Designing a minibinder for a DOT1 domain-containing protein

The target is a DOT1 domain-containing protein from Myxococcota: MQASDVFVDVGSGVGRAAALVHLLTGASAIGIEIQPALVHASRDLATRLNALRFSPVQGDAAVLTGSITMGSVFFLYCPFSGERLEKVLDGLESIARTRPIRVCCVDLPLPPRPWLTCAEPPSGNLTVYRSTLLDTGC

The starting binder is: NKEVKRELRRDVQIVIQMLAVFAGVPVEEEEIDEDASDEEDVAFFSRGLSRLGLEVYRRLSRAYKEMLQQ

Here is the predicted structure of the unmutated complex.
């Protein structure tokens, strides 16, 4: 992961993972979280850490994820399942049609999508996927 | 409380694993001791982190604990 990446924590809670990635790599970080109290806590954490490029955003990830078109790495360490997960993946597909992305999943086997390729065998609880260009021939 | 500390340790280990995969570095799969002391955390993360990474962990842990004490 490079400092030019934009890390998107989908369901970021109080922002610990996003803050850590930002501090370790210099990458810009965006946390999507629906609960106002958790968003407030994550903004407080960002302030205490002086994490100027970590931006908590309040919203429903099922609605907002596809709008984060500058995102390059999406992190799914969340309890999403069923329809909400499918909506998140639909949003990610729309981004993947315009640019390569990576999707990092913790204990979350994704349903098959033609635009997702598992990059390497899972490493412990973590599976990293990368997008493929849907309209390119081989 | 202890649950807060466990969550932080888990988050840190997962982020380290992710960054190692991106760098193409082998990741040791170790069982997380969710009840470990602060000294055990330092020893554990020192084996898996650079000095900068350990410093970042300490900053995050301190800031998060202070935030929760309000």
């Amino acid at each position: 992961m490079q400092a030019s990446d934009v890390f998107v924590d989908v369901g970021s809670g109080v922002g610990r993972a996003a803050a850590l990635v930002h501090l370790l790599t210099g990458a810009s970080a965006i946390g999507i979280e629906i609960q106002p109290a958790l968003v407030h806590a994550s903004r407080d954490l960002a302030t205490r850490l002086n994490a100027l490029r970590f931006s908590p955003v309040q919203g429903d990830a099922a609605v907002l994820t596809g709008s984060i078109t500058m995102g390059s790495v999406f992190f799914l360490y969340c309890p999403f399942s069923g329809e909400r997960l499918e909506k998140v993946l639909d949003g990610l597909e729309s981004i993947a049609r315009t640019r390569p992305i990576r999707v990092c999943c913790v204990d979350l086997p994704l349903p098959p999508r033609p635009w997702l390729t598992c990059a390497e065998p899972p490493s412990g609880n973590l599976t990293v996927y990368r997008s493929t260009l849907l309209d390119t021939g081989c | 409380n202890k649950e807060v500390k466990r969550e932080l340790r888990r988050d840190v280990q997962i982020v380290i694993q992710m960054l190692a995969v991106f760098a193409g570095v082998p990741v040791e799969e170790e069982e997380i001791d969710e009840d470990a002391s602060d000294e055990e955390d330092v020893a554990f993360f020192s084996r898996g982190l650079s000095r900068l990474g350990l410093e970042v962990y300490r900053r995050l842990s301190r800031a998060y604990k202070e935030m929760l004490q309000q």

All structures and effects on binding here are computed estimates, presumably reasonable but never measured.

Does Leu8Asp + Val15Trp + Phe22Gln outperform the starting binder? In its first helix, Leu8 rests against target Arg16, Val15 against target Ala17, Leu20 and Val21, and Phe22 among target Met1, Val73, Arg102, Cys104 and Val128. No, the variant is predicted to do far worse. It cannot be placed reliably on the target. Adding charge, bulk and polarity to largely greasy contacts probably spoils the fit, though no single swap can be blamed.

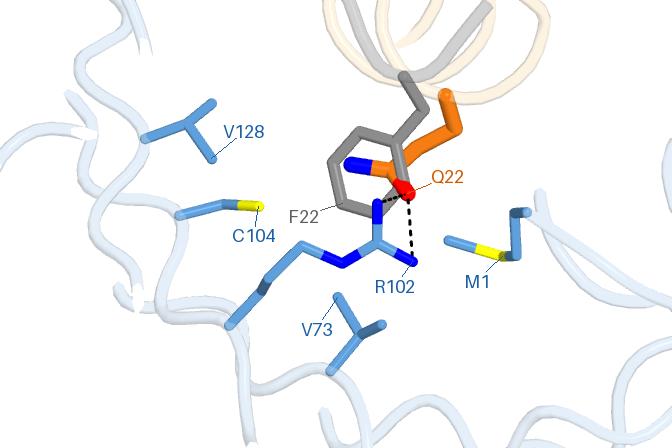
Phe22Gln is shown with the old side chain in gray, the new in orange, and target Met1, Val73, Arg102, Cys104 and Val128 in blue. Each close-up shows one of several predicted models, with close polar atoms joined by dashes; the text follows the consensus of the predictions, so the two can differ.

How does Phe22Tyr + Glu29Lys rate as a change to the binder? Phe22 occupies the pocket just described, and loop residue Glu29 hydrogen-bonds to the backbone of target Gly124. It is most likely harmful, by prediction. No dependable bound arrangement emerges. The pocket may resist tyrosine's hydroxyl, or the charge reversal may disturb the loop.

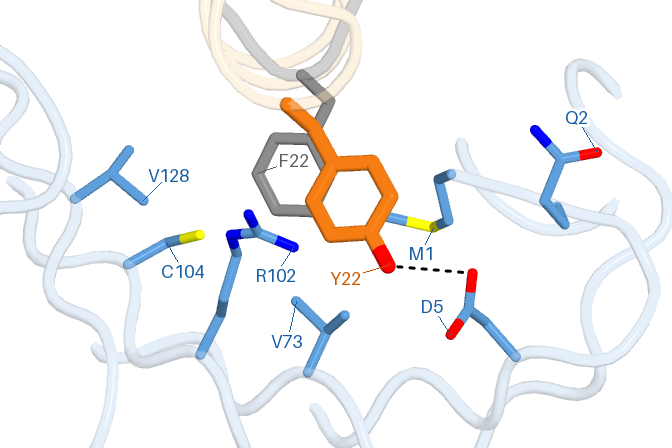
Phe22Tyr is shown with target Met1, Val73, Arg102, Cys104 and Val128.

Does Glu7Lys + Leu8Thr + Leu19Ile reduce the binder's affinity? Glu7 forms a salt bridge with target Arg16, Leu8 leans on that arginine, and Leu19 meets target Met1, Leu24 and Thr25. Yes, predicted affinity falls, so the start remains the working design. The new contacts are uncertain. Lysine could repel the arginine, while threonine and isoleucine, which branch near the backbone, suit a helix less well than leucine.

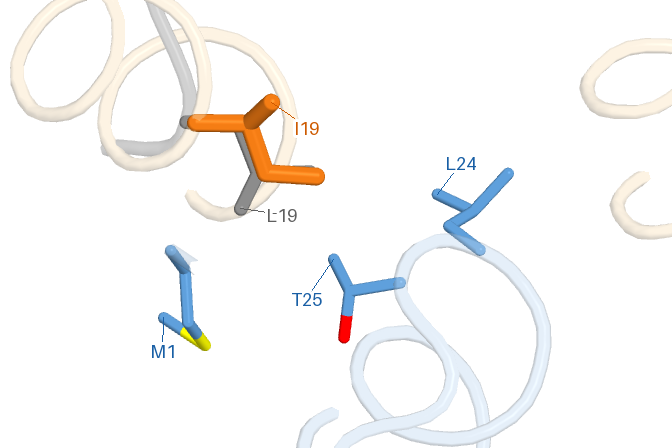
Leu19Ile is shown with target Met1, Leu24 and Thr25.

Does Gln17Arg + Val25Ser + Val27Leu hurt binding? The binder's Gln17, in the first helix, grazes target Ser123 and Leu126. In the following loop, Val27 grazes target Ser123 and Val25 has no lasting contact. No, the step is predicted to help, and it becomes the working design. Arg17 hydrogen-bonds to target Asn125 and the Ser123 backbone and lies against Leu126. The binder's Leu27 backbone also bonds to target Ser123, and binder Leu49 now meets target Leu24. Better attachment to the target's loop plausibly explains the gain.

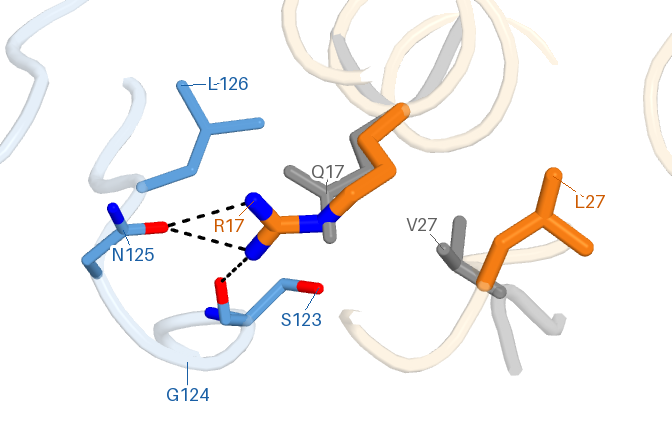
Gln17Arg and Val27Leu are shown with target Ser123, Gly124, Asn125 and Leu126.

Is it correct that Val15Ser + Glu29Leu + Leu49Tyr outperforms the working design? Binder Val15 sits against target Ala17, Leu20 and Val21, Glu29 now only brushes target Asn125, and binder loop residue Leu49 touches target Leu24. No, it is predicted to underperform badly. With no trustworthy placement to inspect, one guess is that small, polar serine leaves a hydrophobic patch poorly covered, though either other swap may contribute.

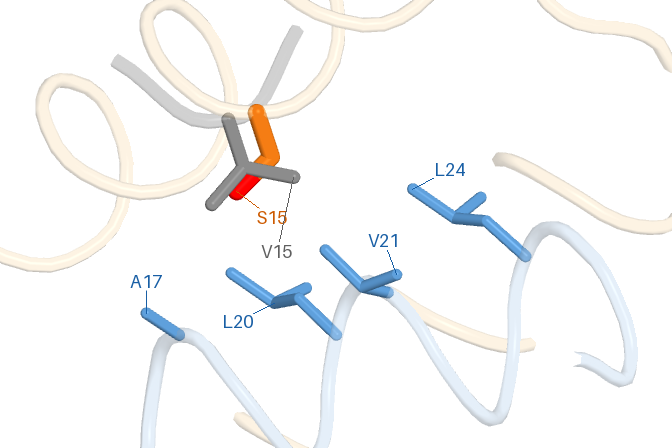
Val15Ser is shown with target Ala17, Leu20, Val21 and Leu24.

How does Val56Ile rate? Val56, in the binder's third helix, contacts target Leu23 and Leu24. The prediction is beneficial, and the swap is kept. Isoleucine touches the same two leucines, so its extra carbon probably fills the space beside them more snugly.

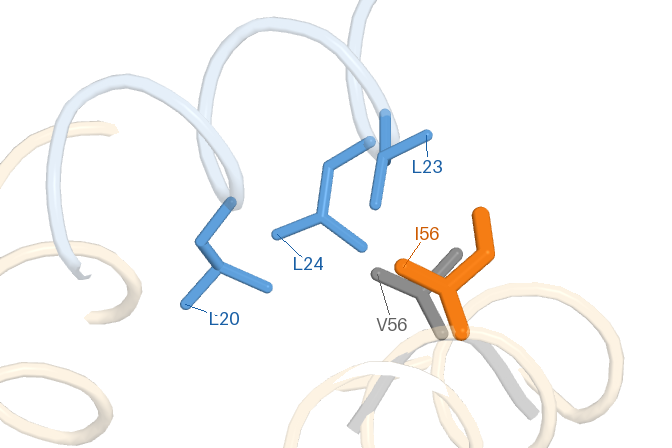
Val56Ile is shown with target Leu20, Leu23 and Leu24.

Does Leu8Ile + Leu49Val reduce affinity? These binder leucines lie against target Arg16 and Leu24, respectively. Yes, predicted affinity drops sharply. Ile8 hardly reaches the arginine, and Val49 has no stable target contact. Both replacements are still hydrophobic, which suggests that shape and reach matter at one or both sites.

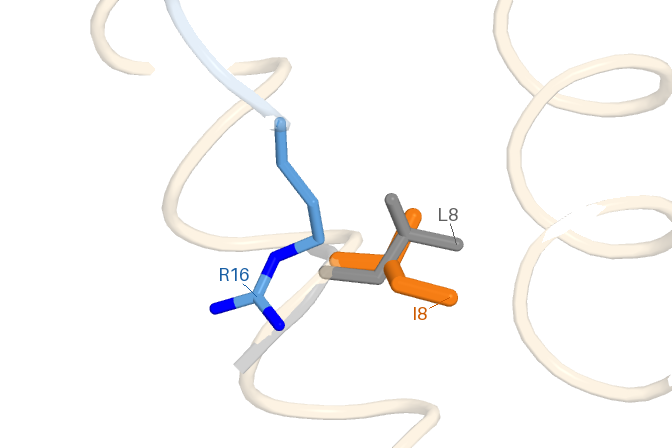
Leu8Ile is shown with target Arg16.

Does Arg17Lys hurt binding? Binder Arg17 hydrogen-bonds to target Asn125 and the backbone of Ser123. Yes, modelled binding suffers. Lysine keeps the bond to Asn125 and rests on target Leu126, but misses Ser123. Since the charge is unchanged, arginine's advantage probably comes from its longer reach and broader hydrogen-bonding tip.

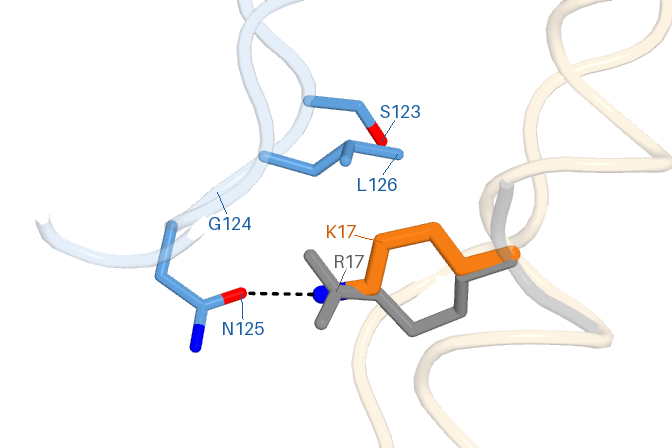
Arg17Lys is shown with target Ser123, Gly124, Asn125 and Leu126.

Does Arg17Gln + Val21Ala outperform the working design? Arg17 makes those same two bonds, and binder Val21, a helical turn along, contacts target Glu120 and Val128. No, it is expected to underperform. Gln17 only skims target Leu126, and Ala21 scarcely reaches valine's former partners. Both side chains appear too short to hold this edge of the site.

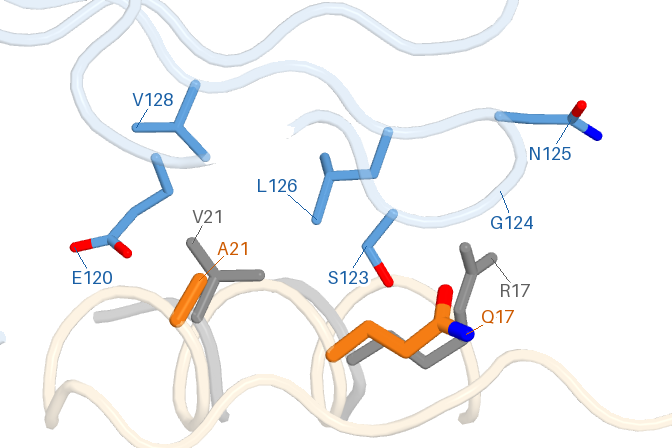
Arg17Gln and Val21Ala are shown with target Glu120, Ser123, Asn125, Leu126 and Val128.

How should Leu8Gln + Arg17Lys be rated? Binder Leu8 lies along target Arg16, while Arg17 bonds to target Ser123 and Asn125. The pair is predicted to be very harmful. Gln8 still touches the arginine, and Lys17 keeps only the Asn125 bond. Binder Val21 loses target Val128, although Glu29 regains its bond to target Gly124. The drop exceeds that for Arg17Lys alone, suggesting an added cost from a polar residue at position 8.

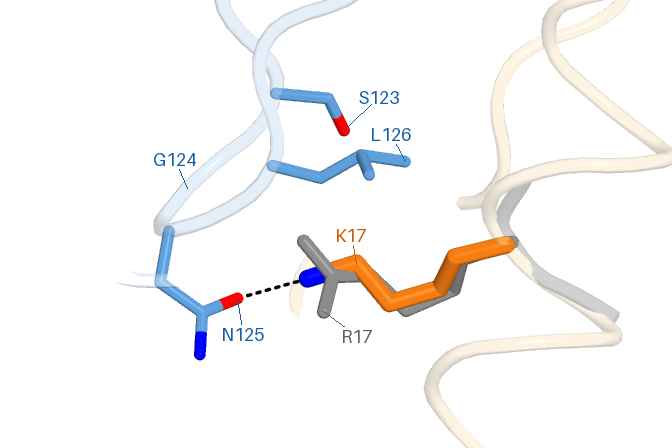
Arg17Lys is shown beside target Ser123, Gly124, Asn125 and Leu126.

Does Ile14Ala + Asp33Ser reduce affinity? Ile14, in the binder's first helix, touches target Phe75 and Val106, while loop residue Asp33 has no regular target partner. No, predicted affinity rises, and both swaps carry forward. Ala14 sits against target Phe75 and Tyr77, Glu29 settles against target Gly124, and Arg17 gives up its bond to the target Ser123 backbone. A small side chain may seat the helix better against the aromatic rings, but this step does not separate the two swaps.

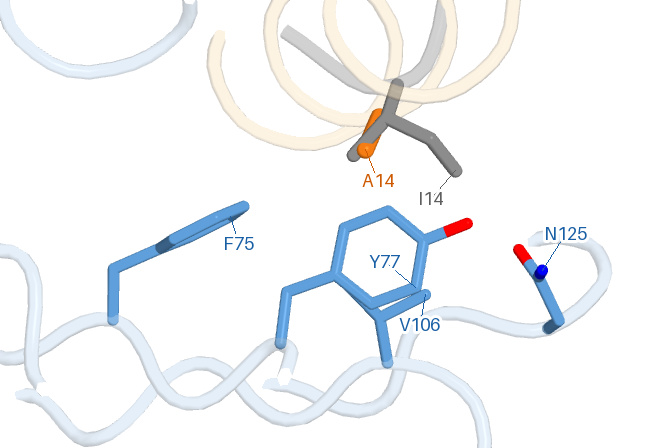
Ile14Ala is shown with target Phe75, Tyr77, Val106 and Asn125.

Does Glu7Leu + Leu52Glu hurt binding? Binder Glu7 has its salt bridge to target Arg16, and Leu52, in the third helix, makes no sustained target contact. No, the prediction is that it helps, and both swaps join the working design. Leu7 merely brushes the arginine, Glu52 finds no target partner, and binder Arg10 loses a hydrogen bond to target Tyr77. The contacts do not explain the gain.

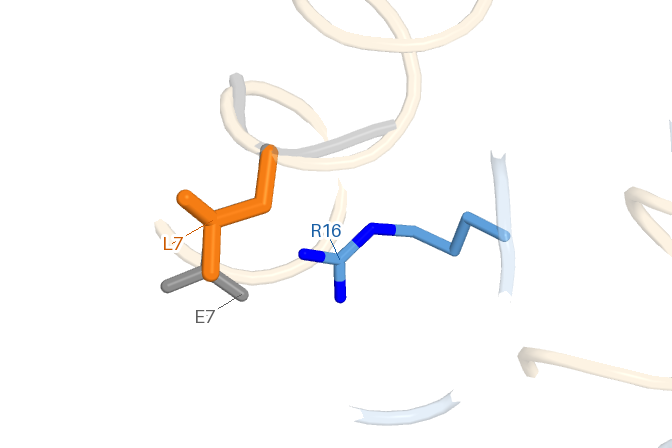
Glu7Leu is shown with target Arg16.

Is it correct that Glu34Asp outperforms the working design? Glu34 lies in a binder loop without any consistent target contact. No, predicted performance is on par, so glutamate stays. Aspartate does not engage the target either, and it keeps the charge, which probably accounts for the tie.

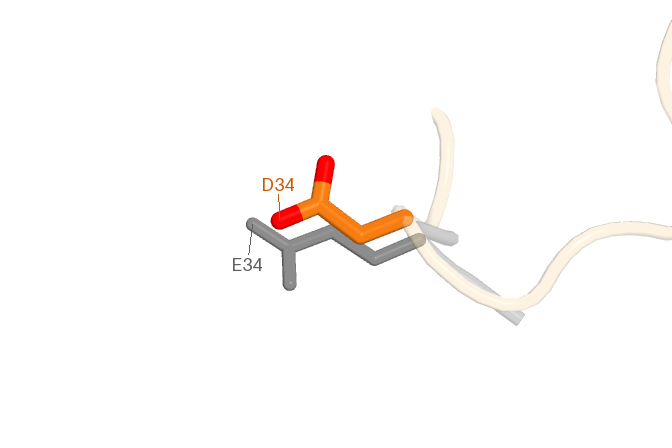
Glu34Asp is shown with no target residue near enough to draw.

How does Ile16Val + Ser46Gly rate? Neither Ile16, in the binder's first helix, nor Ser46, in its second, holds on to the target. The computed effect is harmful. The replacements make no lasting contact either, but Arg17 loses its bond to target Asn125. A smaller side chain or a flexible glycine may loosen the fold that supports the interface.

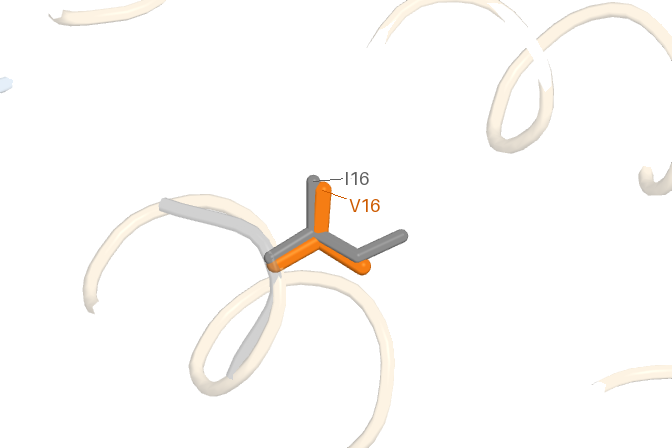
Ile16Val is shown with no target residue near enough to draw.

Does Val12Ala + Gln13Leu reduce affinity? In the binder's first helix, Val12 presses on target Leu20, while Gln13 has no settled target partner. Yes, expected affinity declines. Ala12 only grazes that leucine, Leu13 adds no contact, and Glu29 loses its bond to the target Gly124 backbone. Thinner hydrophobic packing is a plausible cause.

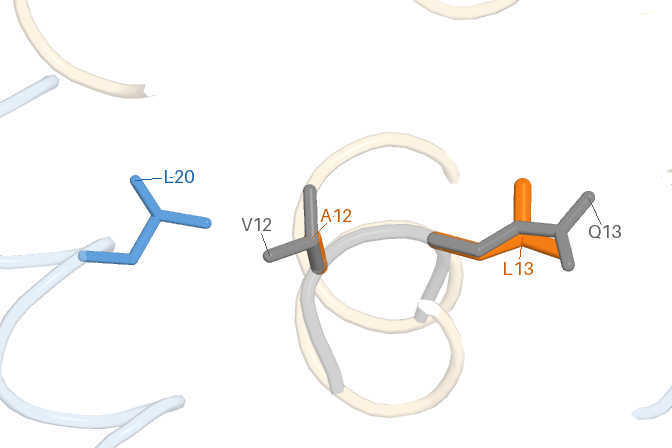
Val12Ala and Gln13Leu are shown with target Leu20.

Does Val12Ala + Gly53Glu hurt binding? Binder Val12 covers target Leu20, and Gly53, in the third helix, just reaches target Leu24. Yes, it is predicted to hurt. Ala12 again nearly loses its contact. Glu53 now lies against target Leu24 while binder Leu49 leaves it, and Arg17 trades its bond to target Asn125 for one to Ser123. Both steps containing Val12Ala do worse, which hints that valine's bulk matters, though neither isolates it.

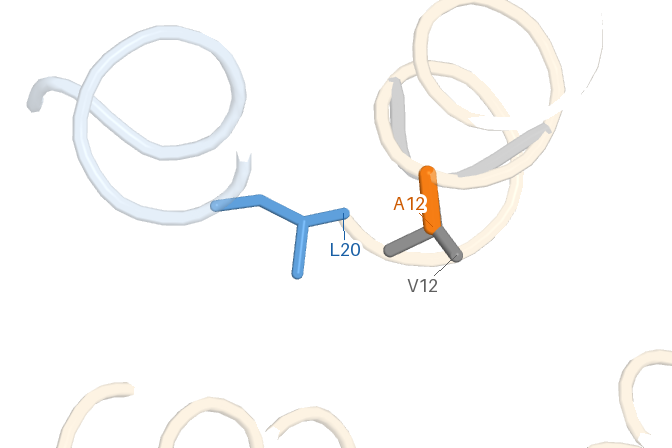
Val12Ala is shown with target Leu20.

Does Arg10Pro outperform the working design? Arg10, in the binder's first helix, rests on target Tyr77, close to the like charge of target Arg16. No, it is predicted to fall far short. Pro10 still touches the tyrosine and binder Asp11 joins it there, but Ala14 loses that contact and Arg17 loses its bond to target Asn125. Proline lacks a backbone hydrogen-bond donor and probably distorts the helix, outweighing any relief from repulsion.

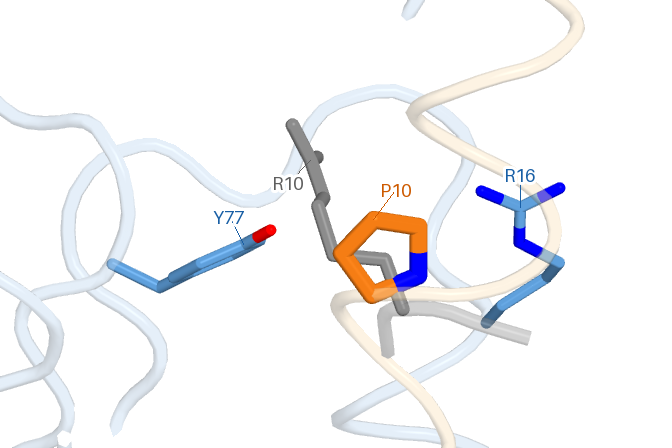
Arg10Pro is shown with target Arg16 and Tyr77.

How does Met67Glu rate? Met67, late in the binder's third helix, nestles among target Ala41, Asp44, Leu45 and Arg48. It is predicted to be harmful. Binder Glu67 and Glu66 both form salt bridges with target Arg48, which binder Ala63 now touches too. However, Glu67 loses target Leu45 and brings its negative charge close to Asp44. Repulsion and lost hydrophobic contact seem to cost more than the bridges return.

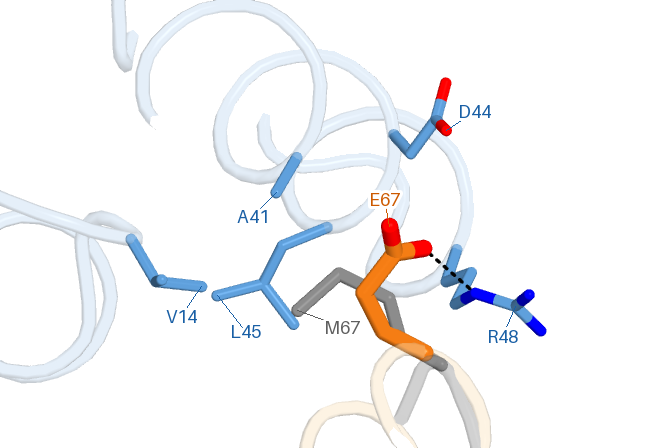
Met67Glu is shown with target Val14, Ala41, Asp44, Leu45 and Arg48.

Does Glu66Asp reduce affinity? Glu66, in the binder's third helix, makes only glancing contact with target Arg48. No, predicted affinity stays about the same, and the swap is not kept. Aspartate touches the arginine just as lightly, so side-chain length seems to matter little here.

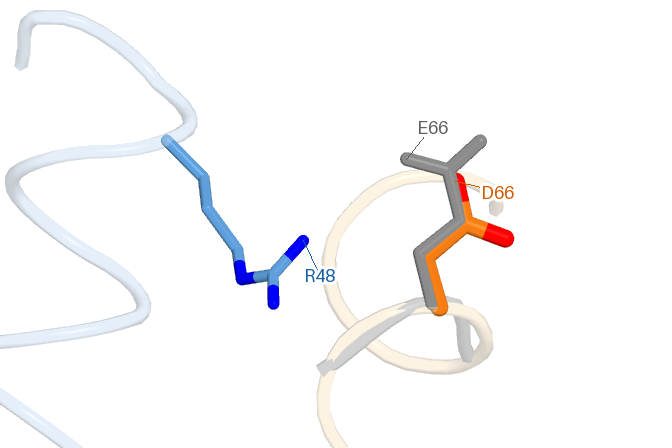
Glu66Asp is shown with target Arg48.

The best design overall carries Glu7Leu + Ile14Ala + Gln17Arg + Val25Ser + Val27Leu + Asp33Ser + Leu52Glu + Val56Ile. It is predicted to bind far better than the start, with a confidently modelled interface.

Its sequence is: NKEVKRLLRRDVQAVIRMLAVFAGSPLEEEEISEDASDEEDVAFFSRGLSREGLEIYRRLSRAYKEMLQQ

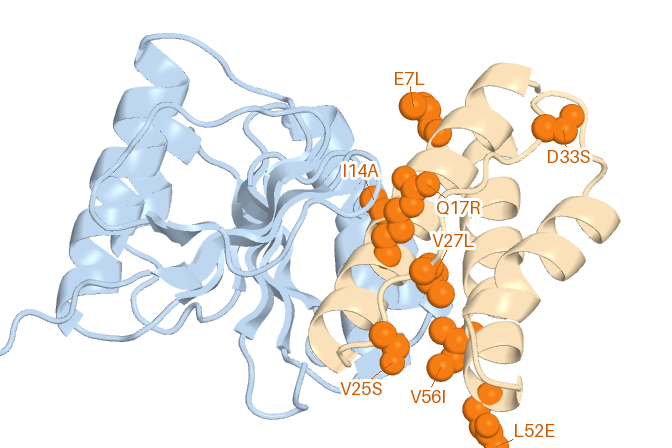
The final complex is shown with the target in pale blue, the binder in pale orange, and side chains that differ from the start as orange spheres.

For this target, the predictions favor a hydrophobic face built from the binder's first and third helices. Binder Val12, Val15, Leu19, Ile56 and Leu60, helped by loop residue Leu49, cover the target helix around Leu20 and Leu24, with isoleucine preferred to valine at 56. Binder Met18 and Phe22 lie on the target strands around Cys104, and Met67 suits the patch at target Leu45 better than glutamate does. Alanine at binder position 14 fits against target Phe75 and Tyr77, though its benefit is not isolated.

Around that face, the favored design flanks target Arg16 with binder Leu8, Asp11 and Tyr64, which supply packing, a salt bridge and a hydrogen bond. At binder position 17, arginine is preferred to lysine for reaching the target loop at Asn125.

The predictions argue against proline within the first helix and an acid at position 67, beside target Asp44. Less directly, since these swaps come in combinations, they also discourage replacing binder Leu8, Val15, Phe22 or Leu49, shrinking Val12 or Val21, and trimming the supporting helix residues Ile16 and Ser46.